# Changing an antibody Fv against a Streptomycetaceae kinase

The target is a serine/threonine protein kinase from Streptomycetaceae.

Target sequence, possibly a single domain: MPTVARAFATAYAEHDAADGGDRSYADAGKRAARLAVGELATDLGQKRPGQEAPWAALRAHQTKQTVKVTSVEVPDGAPAPTPSTAFVRVVYVLTSKPKSGASERRSEQLALRLVHTKFGWRVAELPWA

Starting Fv, each chain numbered sequentially: VH: EVQLVQSGAEVKKPGESLKISCKGSGYTFTKYMIGWVRQMPGKGLEWMGIILPLFYMKRYSPSFQGQVTISADKSITTAYLQWSSLKASDTAMYYCAREKPKEGYDYWGQGTLVTVSS VL: DIVMTQTPLSSPVTLGQPASISCRSSQSPLPPSPNAYLSWLQQRPGQPPRLLIYDISNRASGVPDRFSGSGAGTDFTLKISRVEAEDVGVYYCMQIDQGLGTFGGGTKVEIK

Backbone model:
Amino acid sequence: MPTVARAFATAYAEHDAADGGDRSYADAGKRAARLAVGELATDLGQKRPGQEAPWAALRAHQTKQTVKVTSVEVPDGAPAPTPSTAFVRVVYVLTSKPKSGASERRSEQLALRLVHTKFGWRVAELPWA
Amino acid sequence: EVQLVQSGAEVKKPGESLKISCKGSGYTFTKYMIGWVRQMPGKGLEWMGIILPLFYMKRYSPSFQGQVTISADKSITTAYLQWSSLKASDTAMYYCAREKPKEGYDYWGQGTLVTVSS
Amino acid sequence: DIVMTQTPLSSPVTLGQPASISCRSSQSPLPPSPNAYLSWLQQRPGQPPRLLIYDISNRASGVPDRFSGSGAGTDFTLKISRVEAEDVGVYYCMQIDQGLGTFGGGTKVEIK
Repeated sequence: MPTVARAFATAYAEHDAADGGDRSYADAGKRAARLAVGELATDLGQKRPGQEAPWAALRAHQTKQTVKVTSVEVPDGAPAPTPSTAFVRVVYVLTSKPKSGASERRSEQLALRLVHTKFGWRVAELPWA
Repeated sequence: EVQLVQSGAEVKKPGESLKISCKGSGYTFTKYMIGWVRQMPGKGLEWMGIILPLFYMKRYSPSFQGQVTISADKSITTAYLQWSSLKASDTAMYYCAREKPKEGYDYWGQGTLVTVSS
Repeated sequence: DIVMTQTPLSSPVTLGQPASISCRSSQSPLPPSPNAYLSWLQQRPGQPPRLLIYDISNRASGVPDRFSGSGAGTDFTLKISRVEAEDVGVYYCMQIDQGLGTFGGGTKVEIK
């Protein structure tokens, strides 16, 4: 369960706007969708109108974004994990490195509901998505 | 029907503490975020912060970080906004609102007027 | 870091005529998340705010079709095709990015 949460956060937040990298902002969502189920997986796999400006900004400087997950925990007061469902908070550092210039870092969080399927754990909900 | 019902108007003195409430009903409280918004007399809306009660995850506007505390009690479907020491400049109308993913703030409380004066 | 600038501050309109309200967001040094979206709120005199438009162009439930939203990038517009007396109030744009909200300064619509 923590392994899938880490992998999802990484796929969800990393973008590679260098030449030869991702082809659109949606490529990250398509990678993350492989670790998701239901409506979330469908939504993550689609291009959305609001993605054009963020992608252009990344492309302008050929920015690579990388993720370092720093914790995966059940928040205080959240339901305890069961064999079939879990609620976790993922904290990660997003590093944005343009082709030229200094890297910038930002601490970010995700709230995930995970479900256990016949293919293992998958992300079912992303409330801030 | 979805409702957000806020606690009643307050008249306080500078330096006093205050905790106002926002009770949600008619929906699954833990599945939505609750935001808090200030409106000073005759002024526009100011975003103060938000809480996701299920995960007890919160964010504050930089202008309000350290100035107020946002909290929630899932067992009674209630969110709170709290000051440890009120100032006269805290005189304002305070709204809570439910945030629906992809749709924004779809339901609003009626507002709580807080008056802080000597 | 995001600043939402609305123009005009006041829009006196003859009944039945159109109104147009602009909102511009400042650029962030970091790209917004996939959950970044823009909404428009209406606040009638003495009332709480009400959601009109979400995700740039979608009308909320119960909102008349004379209200429309559009925009791209950092520039967004709310239009009222034919202003009615009930449309008097203050209109706000709002951007939400990963739970972090920002309001524009507001535009007062009034009948002249």

All structures and binding effects here are computed predictions, so experiments might disagree.

## Heavy-chain Lys31→His + light-chain Leu30→Asp + Asn35→Phe + Gln98→Phe

Q: Would these changes make the antibody hold the target more firmly?

A: No, less firmly, by prediction. In the starting reference, light-chain Asn35 hydrogen-bonds to target Ala129's backbone, which a phenylalanine side chain cannot do. That may contribute, but this design cannot be placed reliably.

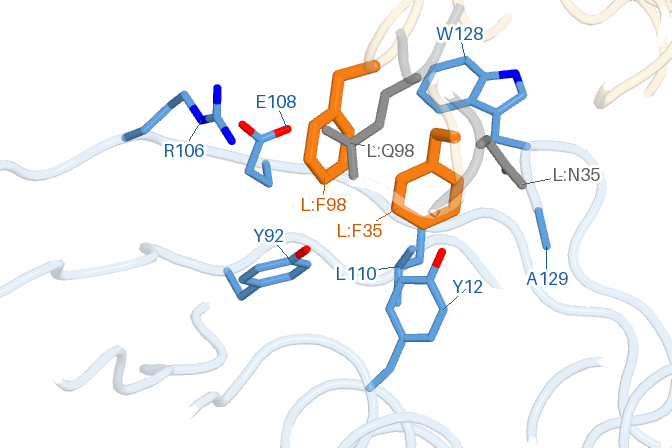
Light-chain Asn35→Phe + Gln98→Phe overlaid on the reference pose near target Trp128 and Ala129, with old side chains gray, new ones orange and target residues blue. Dashes in these pictures mark polar contacts in a single prediction; the description keeps to bonds found in a majority of the models.

## Heavy-chain Phe55→Val

Q: Is valine here good or bad for binding?

A: Bad, as modelled. The phenylalanine rests against target Pro75, Phe87, Val88, Ala111 and Leu112. Valine is also hydrophobic but probably too short to cover this patch, though its own contacts are uncertain.

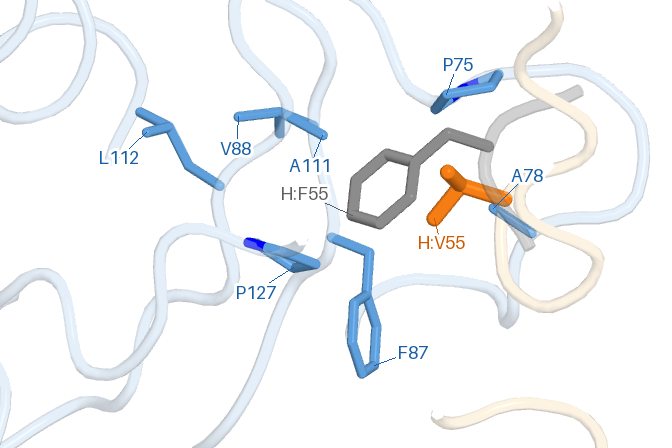
Heavy-chain Phe55→Val beside target Pro75, Phe87 and Ala111.

## Heavy-chain Arg59→Tyr + Pro101→Glu + light-chain Pro31→Gln + Asn35→Ile

Q: What is the net effect of these changes?

A: A predicted net loss in binding. Tyrosine cannot keep heavy-chain Arg59's salt bridge to target Glu108, and polar glutamine may suit target Pro54 and Leu58 less than light-chain Pro31 does. Without a dependable pose, both explanations are tentative.

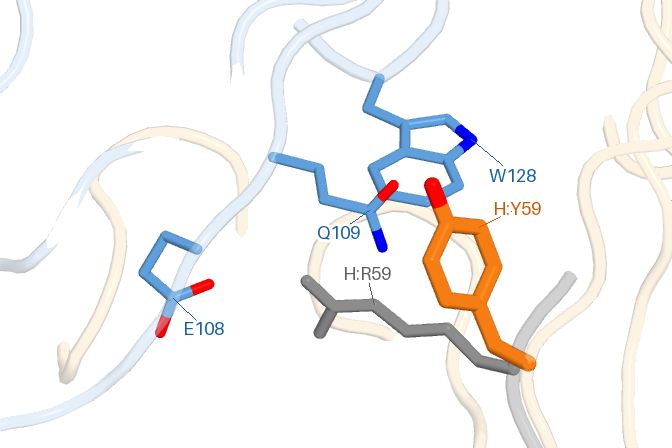
Heavy-chain Arg59→Tyr overlaid on the reference pose near target Glu108 and Trp128.

## Heavy-chain Leu52→Phe + Arg59→Ile + light-chain Leu30→Asp + Pro34→Trp

Q: Which way does affinity move with this combination?

A: Downward, in the prediction. Heavy-chain 59 again loses its charge. Larger rings might also crowd target Pro127 and Trp128 beside heavy-chain 52, or target Tyr12 and Tyr25 beside light-chain 34, but the new arrangement is unresolved.

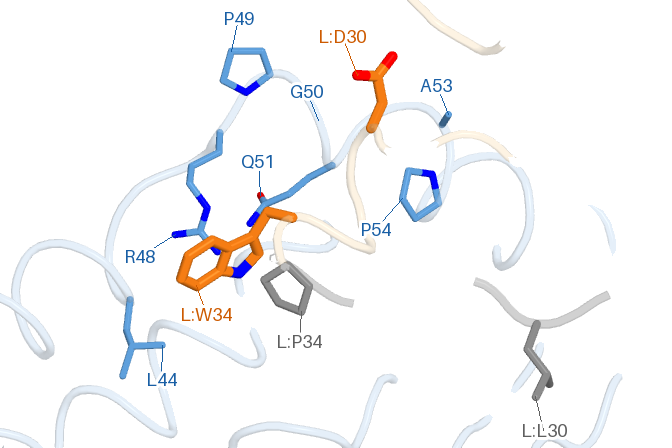
Light-chain Pro34→Trp + Leu30→Asp overlaid on the reference pose, with target Arg48 and Pro54.

## Light-chain Pro31→Phe + Leu100→Arg

Q: Is it true that this pair leaves binding unaffected?

A: No, predicted binding rises, and this design becomes the reference. The contacts do not explain why. Light-chain 31 trades packing against target Pro54 and Leu58 for glancing contact with Arg48 and Gly50. Neither residue at light-chain 100 engages steadily, and heavy-chain Arg59 loses its salt bridge.

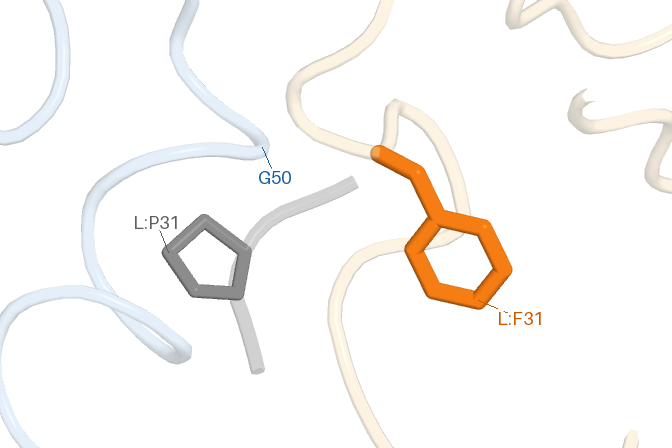
Light-chain Pro31→Phe near target Gly50, with the old binder overlaid on the new pose.

## Heavy-chain Met33→Leu + light-chain Pro32→Ile

Q: Would these changes tighten the antibody's hold?

A: No, the computed hold is about as firm, so the reference stays. Leucine preserves methionine's hydrophobic contact with target Trp128. Light-chain 32 still touches target Pro54, exchanging its packing against Tyr25 and Gln51 for a backbone hydrogen bond to Tyr25.

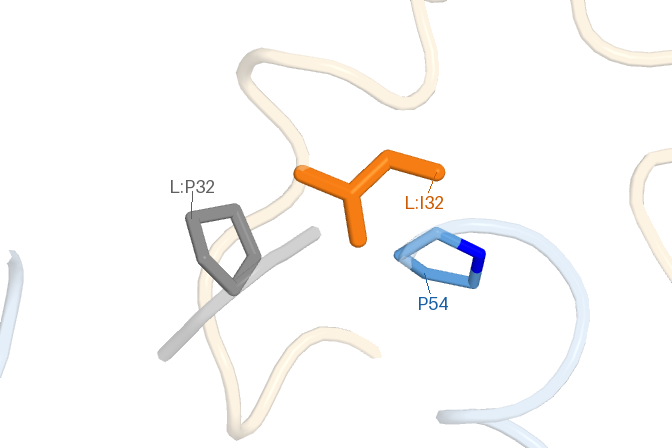
Light-chain Pro32→Ile beside target Pro54, with the old binder overlaid on the new pose.

## Light-chain Ser28→Asp

Q: Is aspartate here good or bad for binding?

A: Very bad, by prediction. Serine only grazes target Pro49 and Gly50. A negative charge might be costly to bury there or might disturb the antibody loop, but no reliable pose emerges to explain so large a drop.

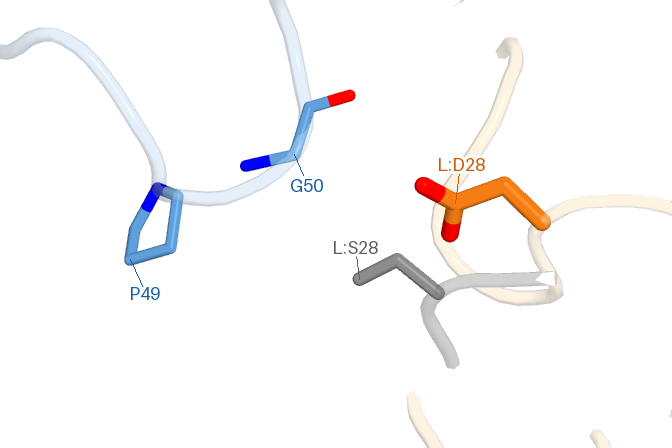
Light-chain Ser28→Asp near target Pro49 and Gly50.

## Heavy-chain Phe55→Val + Tyr56→Lys + light-chain Ser33→Tyr + Gln98→Tyr

Q: What net effect does this set have?

A: A large net loss in modelled binding, with no trustworthy pose. Valine, already unfavorable alone, probably contributes. The other changes replace residues touching target Asp76, Trp128 and Ala129, and their effects cannot be separated.

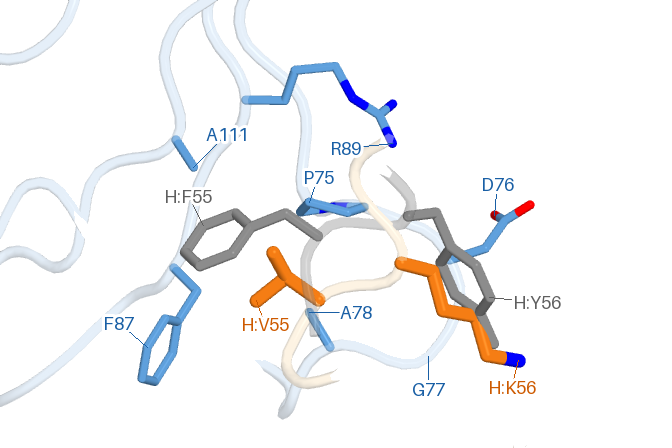
Heavy-chain Phe55→Val + Tyr56→Lys near target Asp76, Phe87 and Arg89.

## Heavy-chain Phe55→Trp + light-chain Pro32→Asn + Pro34→Trp + Gln98→His

Q: In which direction do these changes move affinity?

A: Predicted affinity moves downward. The pose shifts, and heavy-chain Trp55 reaches target Ala78 but loses Val88 and Leu112. Light-chain 98 gives up its packing against target Trp128 and Ala129. Heavy-chain Lys102 also approaches target Arg48, suggesting repulsion between positive charges.

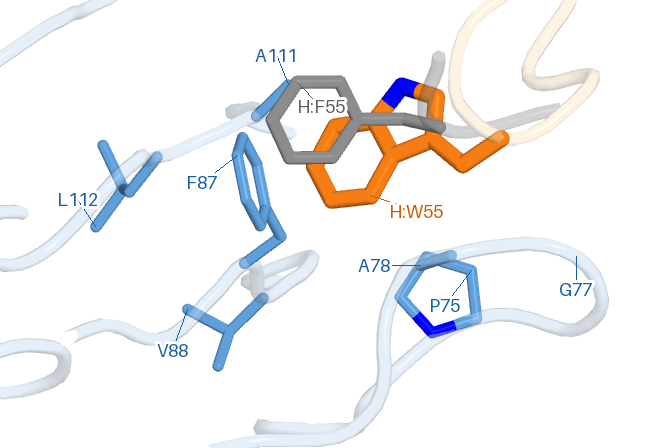
Heavy-chain Phe55→Trp near target Ala78 and Phe87, with the old binder overlaid on the new pose.

## Heavy-chain Leu54→Met + light-chain Ser33→Tyr

Q: Is it true that binding is unaffected by this pair?

A: Yes, predicted binding is essentially unaffected, and the reference stays. Methionine keeps contact with target Phe87 and adds Ala78 and Pro79. Tyrosine gives up serine's hydrogen bond to target Ala129 and lies against Asp43 and Arg48. Gains and losses may cancel.

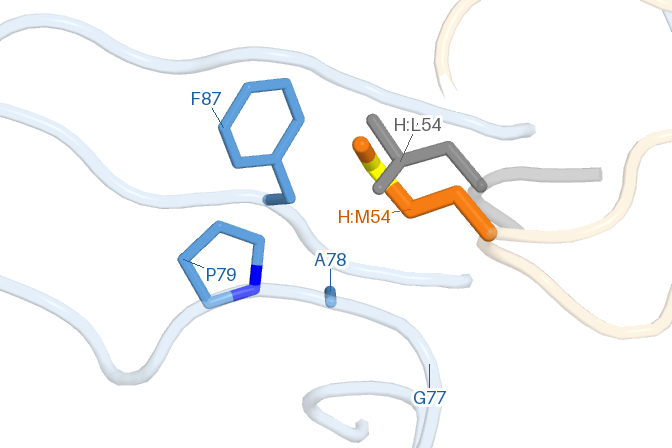
Heavy-chain Leu54→Met beside target Ala78, Pro79 and Phe87.

## Heavy-chain Tyr56→Asn + Lys58→Thr + light-chain Pro32→Ser + Pro34→Gly

Q: Would the antibody grip more firmly with these changes?

A: Yes, more firmly as modelled, making this the reference. Backbone hydrogen bonds form from heavy-chain Thr58 to target Gln109 and from light-chain Ser32 to target Tyr25, while the asparagine and glycine merely brush the surface. Removing two rigid prolines may help the light-chain loop settle, though no change is isolated.

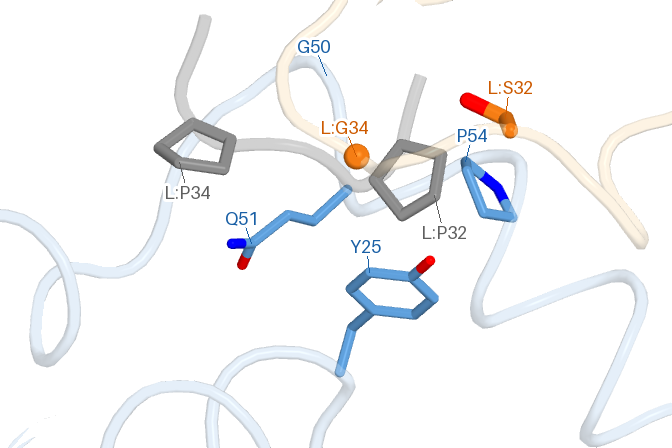
Light-chain Pro34→Gly + Pro32→Ser near target Tyr25 and Pro54, with the old binder overlaid on the new pose.

## Heavy-chain Phe55→Met

Q: Is methionine here good or bad for binding?

A: Very good, by prediction, and this design becomes the reference. Methionine keeps target Pro75, Phe87, Val88 and Ala111, loses Leu112 and Pro127, and adds Ala78. Tryptophan also reaches Ala78, so that contact alone is an unlikely explanation. Methionine's length and flexibility may fit better than short valine or rigid rings. Elsewhere, light-chain Leu30 gains a backbone hydrogen bond to target Ser96.

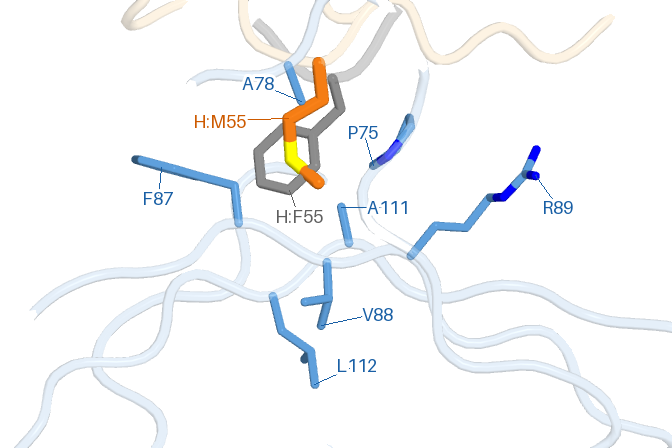
Heavy-chain Phe55→Met among target Pro75, Ala78, Phe87 and Val88.

## Heavy-chain Leu52→Tyr + Met57→Phe + light-chain Phe31→His + Tyr37→Trp

Q: What is the net effect of altering the reference this way?

A: A large net loss in computed binding. In the reference, light-chain Phe31 now lies against target Leu94, Ser96 and Glu104 through Arg106, whereas the more polar histidine only skims Arg106. Heavy-chain 57 loses target Pro75, and heavy-chain Thr58 loses its hydrogen bond. Any of these could contribute.

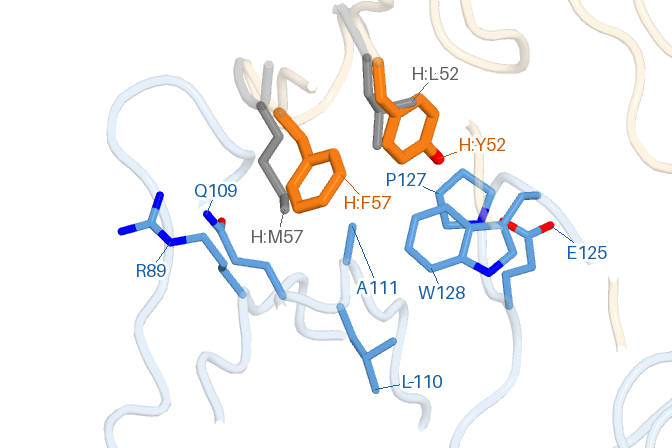
Heavy-chain Met57→Phe + Leu52→Tyr near target Arg89, Pro127 and Trp128.

## Heavy-chain Met33→Tyr + Arg59→Thr + light-chain Ser28→Gln + Ser32→Leu

Q: Where does affinity go with these changes?

A: Sharply downward, as predicted. Tyrosine gains a hydrogen bond to target Trp128, but the short threonine loses arginine's packing against that residue. Light-chain Gln98 also loses its hydrogen bond to target Tyr12. The losses may outweigh the gains, with no single cause established.

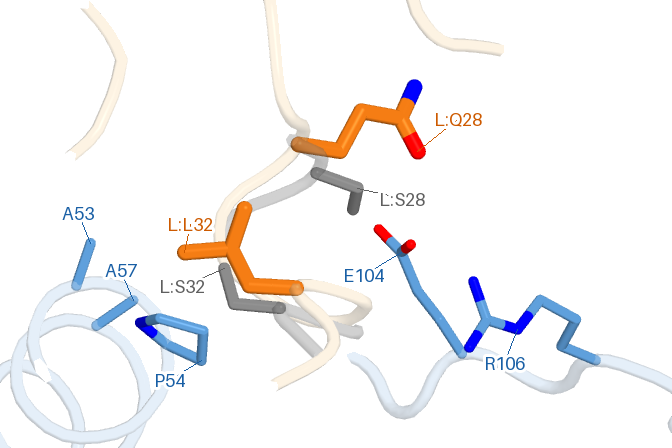
Light-chain Ser32→Leu + Ser28→Gln, with target Pro54, Ala57 and Arg106.

## What the target wants

The best design is the one introducing heavy-chain Phe55→Met, predicted to bind far better than the start. It also carries heavy-chain Tyr56→Asn + Lys58→Thr and light-chain Pro31→Phe + Pro32→Ser + Pro34→Gly + Leu100→Arg.

Its sequence: VH: EVQLVQSGAEVKKPGESLKISCKGSGYTFTKYMIGWVRQMPGKGLEWMGIILPLMNMTRYSPSFQGQVTISADKSITTAYLQWSSLKASDTAMYYCAREKPKEGYDYWGQGTLVTVSS VL: DIVMTQTPLSSPVTLGQPASISCRSSQSPLFSSGNAYLSWLQQRPGQPPRLLIYDISNRASGVPDRFSGSGAGTDFTLKISRVEAEDVGVYYCMQIDQGRGTFGGGTKVEIK

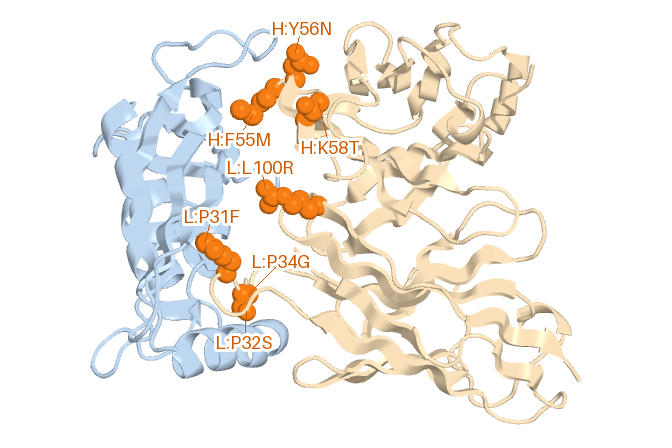
The final complex, with the target pale blue, the binder pale orange and changed side chains as orange spheres.

The predictions favor hydrophobic heavy-chain side chains: Leu54, Met55 and Met57 over the patch around target Pro75, Phe87 and Ala111, with Met33 and Leu52 against target Trp128 and Pro127. Flexible methionine at heavy-chain 55 has the clearest support. Heavy-chain Thr58 and Arg59 add hydrogen bonds to target Gln109.

Light-chain preferences are less certain because they come from combined changes: aromatic Phe31 against the target's strands, and small Ser32 and Gly34. In the final model, light-chain Asp55 and Arg100 form salt bridges with target Arg48 and Glu108, respectively, and light-chain Gln98 hydrogen-bonds to target Tyr12.

The predictions disfavor valine at heavy-chain 55 and aspartate at light-chain 28. Replacing heavy-chain Arg59 or light-chain Leu30, Asn35 or Gln98, or putting a ring at heavy-chain 52, also looks risky, although each occurs only alongside other changes.